A glutamate lying on a strand, where polar and hydrophobic side chains of the binder converge, is the most distinctive residue of this site on the major tail protein of an unclassified Adlercreutzia. Nothing here is measured in an experiment: structures and binding effects alike are computed predictions.

Target, possibly one domain of the protein: MANLYKYGFAELHVAFATEDGYETPISLPNGLSLTLDPEGSSQAVYGDDSKIAEINTNNGYTGSVNADVFPDDFLCEAQGWYKDSKGKYVEVADGKPRHFAMAYRIQGDEKNRRTWCYDCMLDRPSKTANGVQDNVEPDTDTLNLTVVPKYFPDIDKKVVSSWCYEGDQEYADFYKTVVLPAAETPTTPTE

Starting minibinder, 65 residues: SEAIFAFLEYLMENAPLDSAVRSMFLSAMGDAREDGDEDMYDRLQDLYLDYQDVDAERRAREANQ

Modelled complex:
Amino acid sequence: MANLYKYGFAELHVAFATEDGYETPISLPNGLSLTLDPEGSSQAVYGDDSKIAEINTNNGYTGSVNADVFPDDFLCEAQGWYKDSKGKYVEVADGKPRHFAMAYRIQGDEKNRRTWCYDCMLDRPSKTANGVQDNVEPDTDTLNLTVVPKYFPDIDKKVVSSWCYEGDQEYADFYKTVVLPAAETPTTPTE
Amino acid sequence: SEAIFAFLEYLMENAPLDSAVRSMFLSAMGDAREDGDEDMYDRLQDLYLDYQDVDAERRAREANQ
């Protein structure tokens, strides 16, 4: 029987999109697992002992992220709700999900890959809360999300994600801002 | 385009939200942003979220049979 190969999942960060780019990334509590499924196939990623699979498709991903806790302010804003002047969270019936970039690192990978997914949005919560129809999952929160291709005019590309490895120029500061995809290295003209 | 939107709107009433339909949404939303058509992008996003609700309600009804 083959040994299962597992990696950790860590350094979950999010940054809300703006008209001009992104807000400063914020760190979220330690992630437990991440699953990203390209349309038509899947490779699951989990925290601790799970390998994160990288999928390069034109259509993006659907999946889920599980963490110990998600901050209420993040959840509220990502769902298009708001916090009123008296500190209450207000669930708006026609709230528009706010898109965000999501980053994470795979622990135990030979090169400790760091990834940005550029255009994430939360899926609708079901009428039955997670765990109401199913067995209780104590002390964990799971968010279902969609990663959509994002068009970057400066490079004229639809980009789902990008990543770098330990030793790359951008690795140490990868989460200080949302590190945008850069233009292709120029090549010999082909047309 | 309006044709893709109308087709997806038809599918919401007639098909489950499966991988093929999700792929059409993601492709259409990506294309709308590449074309700079923010109105179509917003409409597609709203339809996608509505379809998620419709599909979940349909699945819940079927599970109660």
């Amino acid at each position: 029987m083959a040994n299962l190969y597992k990696y950790g999942f860590a350094e979950l960060h999010v940054a809300f999109a703006t008209e001009d780019g992104y807000e400063t990334p914020i760190s979220l509590p330690n992630g437990l697992s991440l699953t990203l499924d390209p349309e038509g196939s899947s490779q699951a990623v989990y925290g601790d002992d799970s390998k994160i699979a990288e999928i390069n498709t034109n259509n993006g991903y659907t999946g889920s992220v599980n963490a110990d806790v998600f901050p209420d302010d993040f959840l509220c804003e990502a769902q298009g709700w708001y916090k009123d002047s008296k500190g209450k969270y207000v669930e708006v019936a026609d709230g528009k999900p706010r898109h965000f970039a999501m980053a994470y690192r795979i622990q135990g990978d030979e090169k400790n890959r760091r990834t940005w997914c550029y255009d994430c949005m939360l899926d609708r919560p079901s009428k039955t809360a997670n765990g109401v129809q199913d067995n209780v999952e104590p002390d964990t929160d799971t968010l279902n999300l969609t990663v959509v291709p994002k068009y970057f005019p400066d490079i004229d590309k639809k980009v789902v994600s990008s990543w770098c490895y330990e030793g790359d120029q951008e690795y140490a500061d990868f989460y200080k801002t949302v590190v945008l995809p850069a233009a292709e290295t120029p090549t010999t003209p082909t047309e | 385009s309006e044709a893709i939107f109308a087709f997806l709107e038809y599918l919401m009433e007639n098909a489950p939200l499966d991988s093929a339909v999700r792929s059409m949404f993601l492709s259409a939303m990506g294309d709308a942003r590449e074309d700079g058509d923010e109105d179509m992008y917003d409409r597609l996003q709203d339809l996608y979220l509505d379809y998620q609700d419709v599909d979940a309600e349909r699945r819940a009804r079927e599970a109660n049979q």

That glutamate is target E39. Binder helix 2 runs from it past target V148 to Y151 and K158, while helix 3 lies along target H99, M121, D123 and R124. Each mutant is built on the running best, initially the starting design, and compared with it.

## Mutant 1

Q: What does S19F, in helix 2, do?

A: It greatly reduces predicted binding. The serine hydrogen-bonds to target E39, whereas the mutant cannot be placed reliably. Phenylalanine has no hydroxyl to donate that bond, and its ring probably suits a carboxylate poorly.

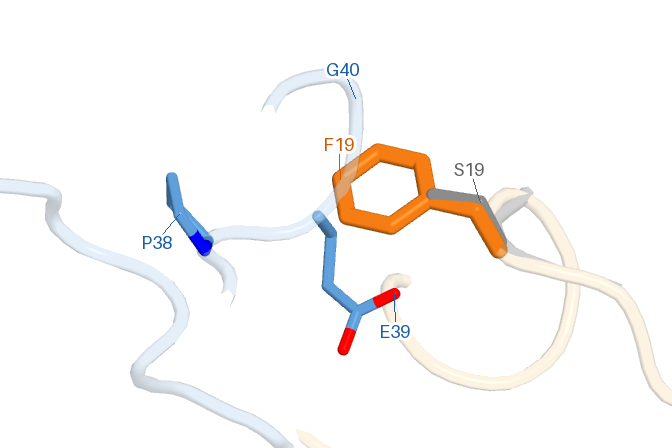
S19F laid onto the earlier pose near target E39, with the old side chain gray, the new one orange and target residues blue. In every panel, a dashed line is a polar contact in that particular model; a bond that most other predictions lack is treated as absent in the text.

## Mutant 2

Q: How does L26A, further along helix 2, fare?

A: Predicted binding is sharply reduced. Leucine rests against target E39, N59, G60 and T146. No dependable pose emerges with alanine, whose methyl group is probably too short to cover this patch.

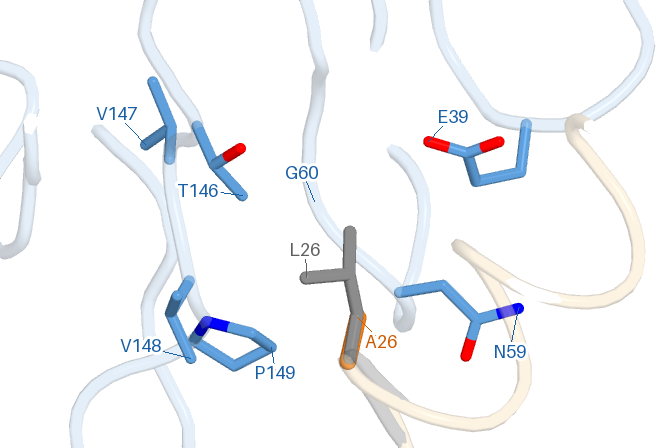
L26A overlaid on the earlier pose beside target E39, N59, G60 and T146.

## Mutant 3

Q: What follows from Y48E, in helix 3?

A: A large reduction in predicted binding follows. Tyrosine lies against target M121 and T146 and hydrogen-bonds to the latter. The mutant's placement is uncertain, but a charged group is likely a poor replacement for a ring beside methionine.

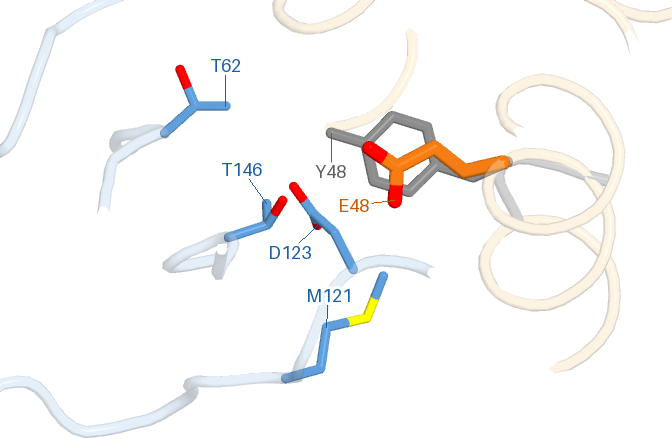
Y48E overlaid on the earlier pose near target M121 and T146.

## Mutant 4

Q: What is the effect of D53Y, in helix 3?

A: Predicted binding is reduced. Aspartate forms a salt bridge with target R124, which neutral tyrosine cannot do. That loss is a plausible cause, though the new contacts are too uncertain to read.

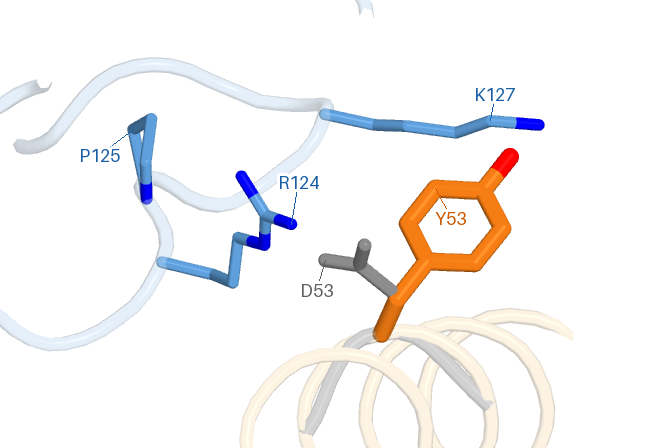
D53Y set onto the earlier pose near target R124 and K127.

## Mutant 5

Q: How does S19Q compare with the running best?

A: Its predicted binding is far lower, and its pose is unreliable. Glutamine can donate a hydrogen bond as serine does to target E39, so polarity alone seems insufficient. Together with S19F, this suggests a need for a short side chain.

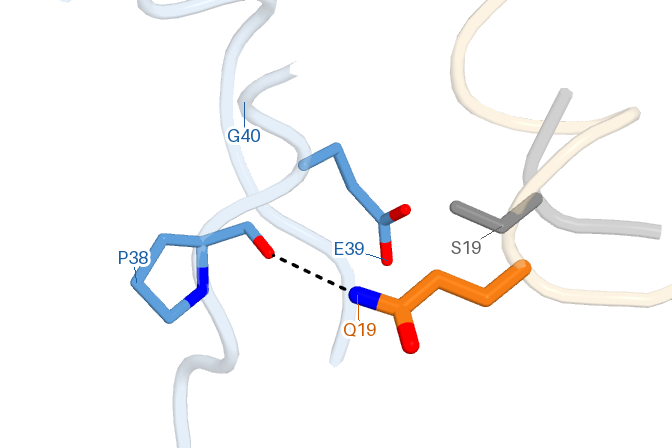
S19Q beside target P38, E39 and G40.

## Mutant 6

Q: What happens with M29S, in helix 2?

A: Predicted binding is greatly reduced. Methionine makes a hydrophobic contact with target V148, which small, polar serine probably cannot sustain. The mutant has no trustworthy pose to confirm this.

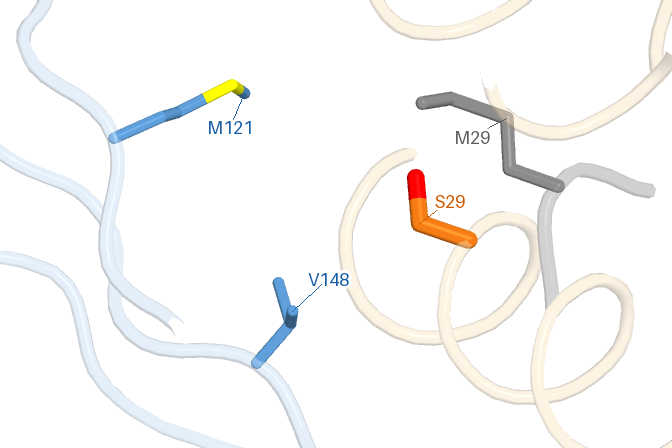
M29S near target M121 and V148.

## Mutant 7

Q: What does S23D, in helix 2, bring?

A: It brings a steep reduction in predicted binding. Serine touches target E39 and hydrogen-bonds to target N59. Aspartate may be repelled by the nearby glutamate, although where this mutant sits is unclear.

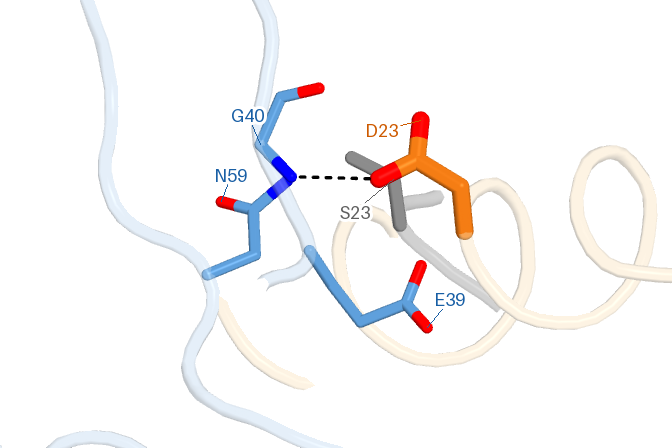
S23D beside target E39, G40 and N59.

## Mutant 8

Q: How does R22K, in helix 2, fare?

A: Predicted binding is improved, and this mutant becomes the running best. Lysine keeps arginine's positive charge and its contact with target E39. Elsewhere, binder F7 meets target I52 and binder S23 meets target I55, while binder Y48 leaves target M121. These shifts hint at a small repositioning but do not clearly explain the gain.

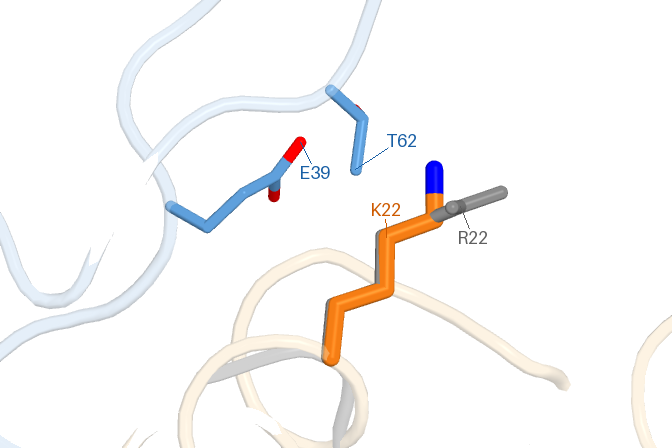
R22K near target E39 and T62, with the old binder laid onto the new pose.

## Mutant 9

Q: What does D53Y do with R22K in place?

A: Again, predicted binding is reduced. Tyrosine leans on target K127, giving up the salt bridge to target R124. Binder Q45 gains target P97, but binder Q52 loses its packing against R124, and the contacts with target I52 and I55 disappear. Both tests suggest that the charge pair is worth keeping.

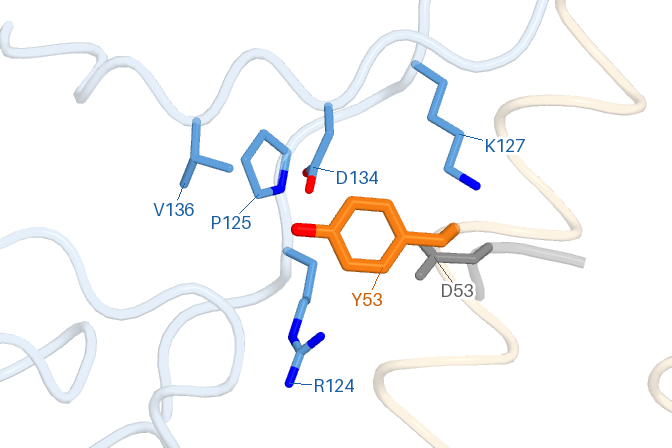
D53Y with target R124, P125 and K127.

## Mutant 10

Q: What is the effect of L49Q, in helix 3?

A: Predicted binding is heavily reduced. Leucine nestles among target P97, M121 and R124, while the glutamine mutant has no well-defined placement. The side chains are similar in size, so polarity is the likelier problem.

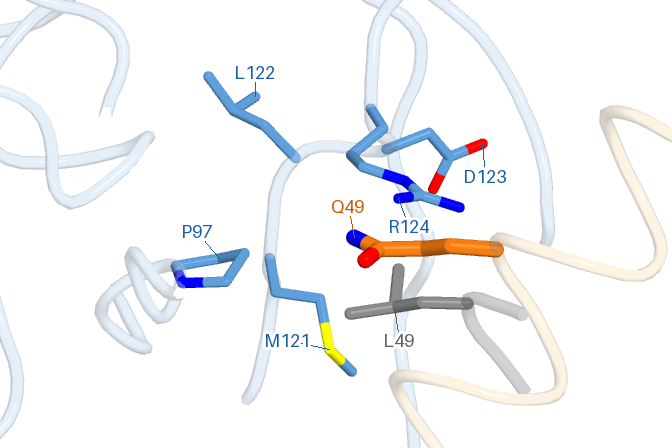
L49Q near target P97, M121 and R124.

## Mutant 11

Q: How does M29F compare with the running best?

A: It shows a large reduction in predicted binding, and no reliable pose. A rigid ring may not fit where flexible methionine meets target V148. Taken with M29S, this suggests that both shape and hydrophobicity matter here.

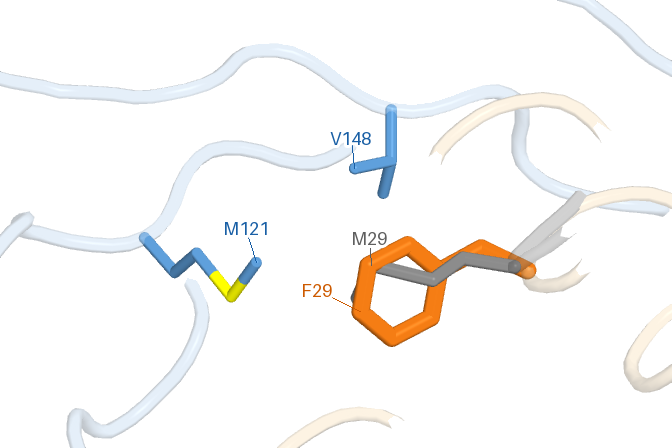
M29F beside target M121 and V148.

## Mutant 12

Q: What happens with R33D, in helix 2?

A: Predicted binding is greatly improved, so the running best now carries R22K+R33D. Arginine only grazes target D119 and Y151, whereas aspartate settles against Y151 and hydrogen-bonds to its backbone. Binder S23 loses its contact with target I55. A short carboxylate is well suited to accepting a bond from a backbone NH, which probably underlies the gain.

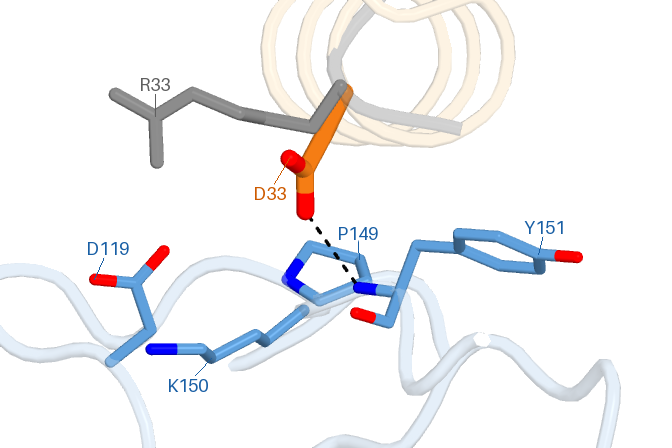
R33D with target D119, K150 and Y151.

## Mutant 13

Q: What follows from Q52W, in helix 3?

A: Predicted binding is strongly reduced. Glutamine hydrogen-bonds to target D123 and the backbone of target R124, but tryptophan merely rests on D123. Binder L49 also loses target M121, and binder D53 its packing against R124, so the bulky ring seems to unsettle its neighbors too.

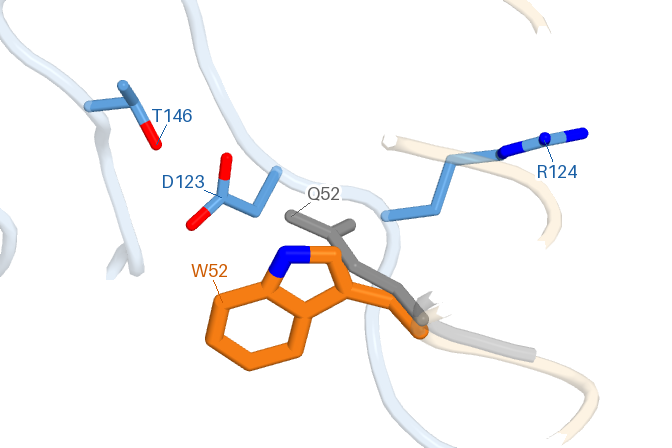
Q52W beside target D123 and R124.

## Mutant 14

Q: What does the reversion K22R do?

A: Predicted binding is essentially unchanged, and K22 stays. Lysine now touches target E39 and T62, while arginine gives up T62 and forms a salt bridge with E39. These may balance out, and lysine's earlier advantage is not evident once R33D is present.

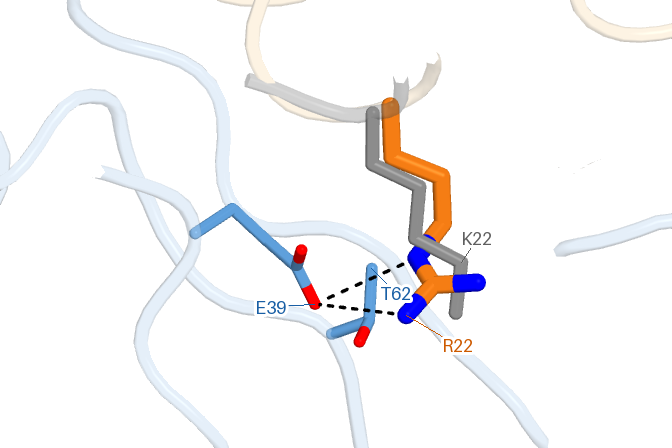
K22R near target E39 and T62.

## Mutant 15

Q: How does S23N fare?

A: It leaves predicted binding about the same and is not carried forward. Asparagine preserves the hydrogen bond to target N59 and adds contact with target E39 and G40. A neutral partner for that bond seems to matter more than the extra packing.

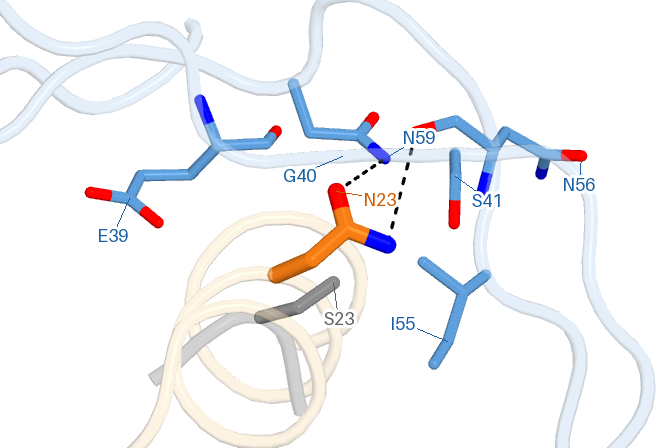
S23N with target E39, G40 and N59.

## Mutant 16

Q: What is the effect of L26Y?

A: Predicted binding is greatly reduced. Tyrosine keeps leucine's partners, reaches target V148 and hydrogen-bonds to target T62, and binder Q45 gains packing against target H99. However, binder M29 loses V148 and binder L49 loses target M121. The larger ring may win its contacts by displacing more useful ones.

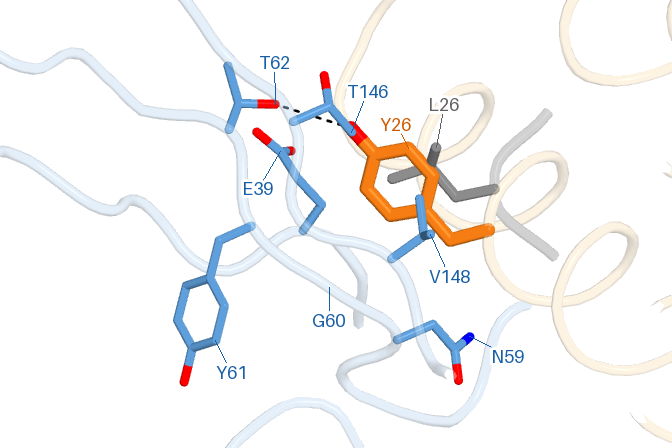
L26Y among target E39, N59, T62, T146 and V148.

## Mutant 17

Q: What happens with S23M?

A: This substitution reduces predicted binding. Methionine touches target G40 and N59 but lacks serine's hydrogen bond. Binder Q45 gains packing against target H99, while binder L49 loses target M121. The contrast with S23N points to the missing bond as a likely cause.

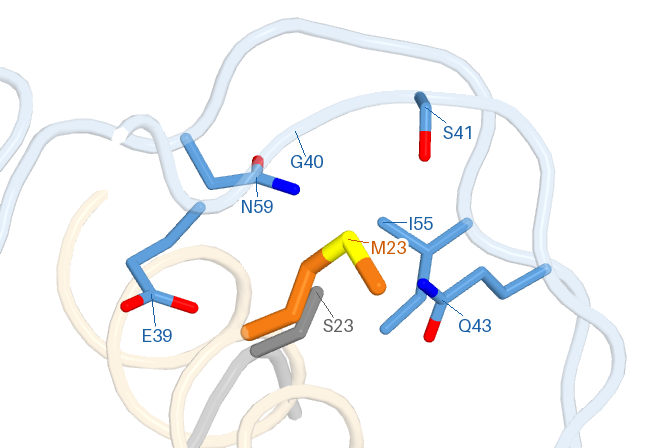
S23M near target G40 and N59.

## Mutant 18

Q: How does L49M compare with the running best?

A: Predicted binding holds about level, and leucine stays. Methionine keeps target P97 and R124 but loses target M121, which binder M29 picks up, and binder Q45 gains packing against target H99. Unlike glutamine, methionine is hydrophobic, which probably explains the tolerance.

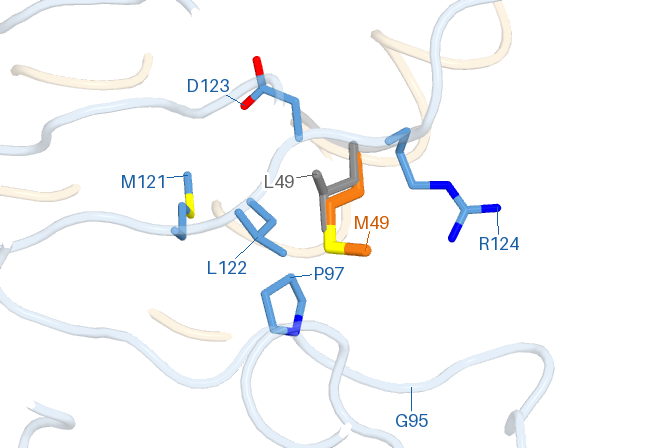
L49M beside target P97, M121 and R124.

## What the predictions favor

The overall best is R22K+R33D, with predicted binding greatly improved over the start and a confidently modelled interface.

Final sequence: SEAIFAFLEYLMENAPLDSAVKSMFLSAMGDADEDGDEDMYDRLQDLYLDYQDVDAERRAREANQ

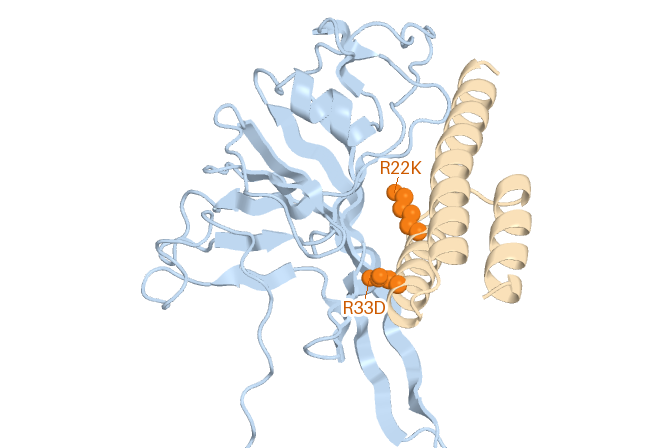
The final complex, with the target pale blue, the binder pale orange and the side chains changed by R22K+R33D as orange spheres.

On binder helix 2, the predictions favor a small hydrogen-bond donor at 19 and lysine or arginine at 22, both facing target E39, with serine or asparagine at 23 for target N59. They favor leucine at 26 over target G60 and T146, and methionine at 29 against target V148. Aspartate at 33, bonding to the backbone of target Y151, gives the largest predicted gain.

On helix 3, they favor tyrosine at 48 for target T146, leucine or methionine at 49 by target P97, glutamine at 52 for target D123, and aspartate at 53 for target R124. Binder D31 and E34 pair with target K158, and binder Y41 and Q45 meet target H99, but these positions remain untested.

The predictions argue against larger side chains at binder 19, a negative or hydrophobic one at 23, very small ones at 26 and 29, glutamate at 48 and a polar amide at 49. They also disfavor new aromatic rings at 19, 26, 29, 52 and 53, even where a ring makes extra contacts.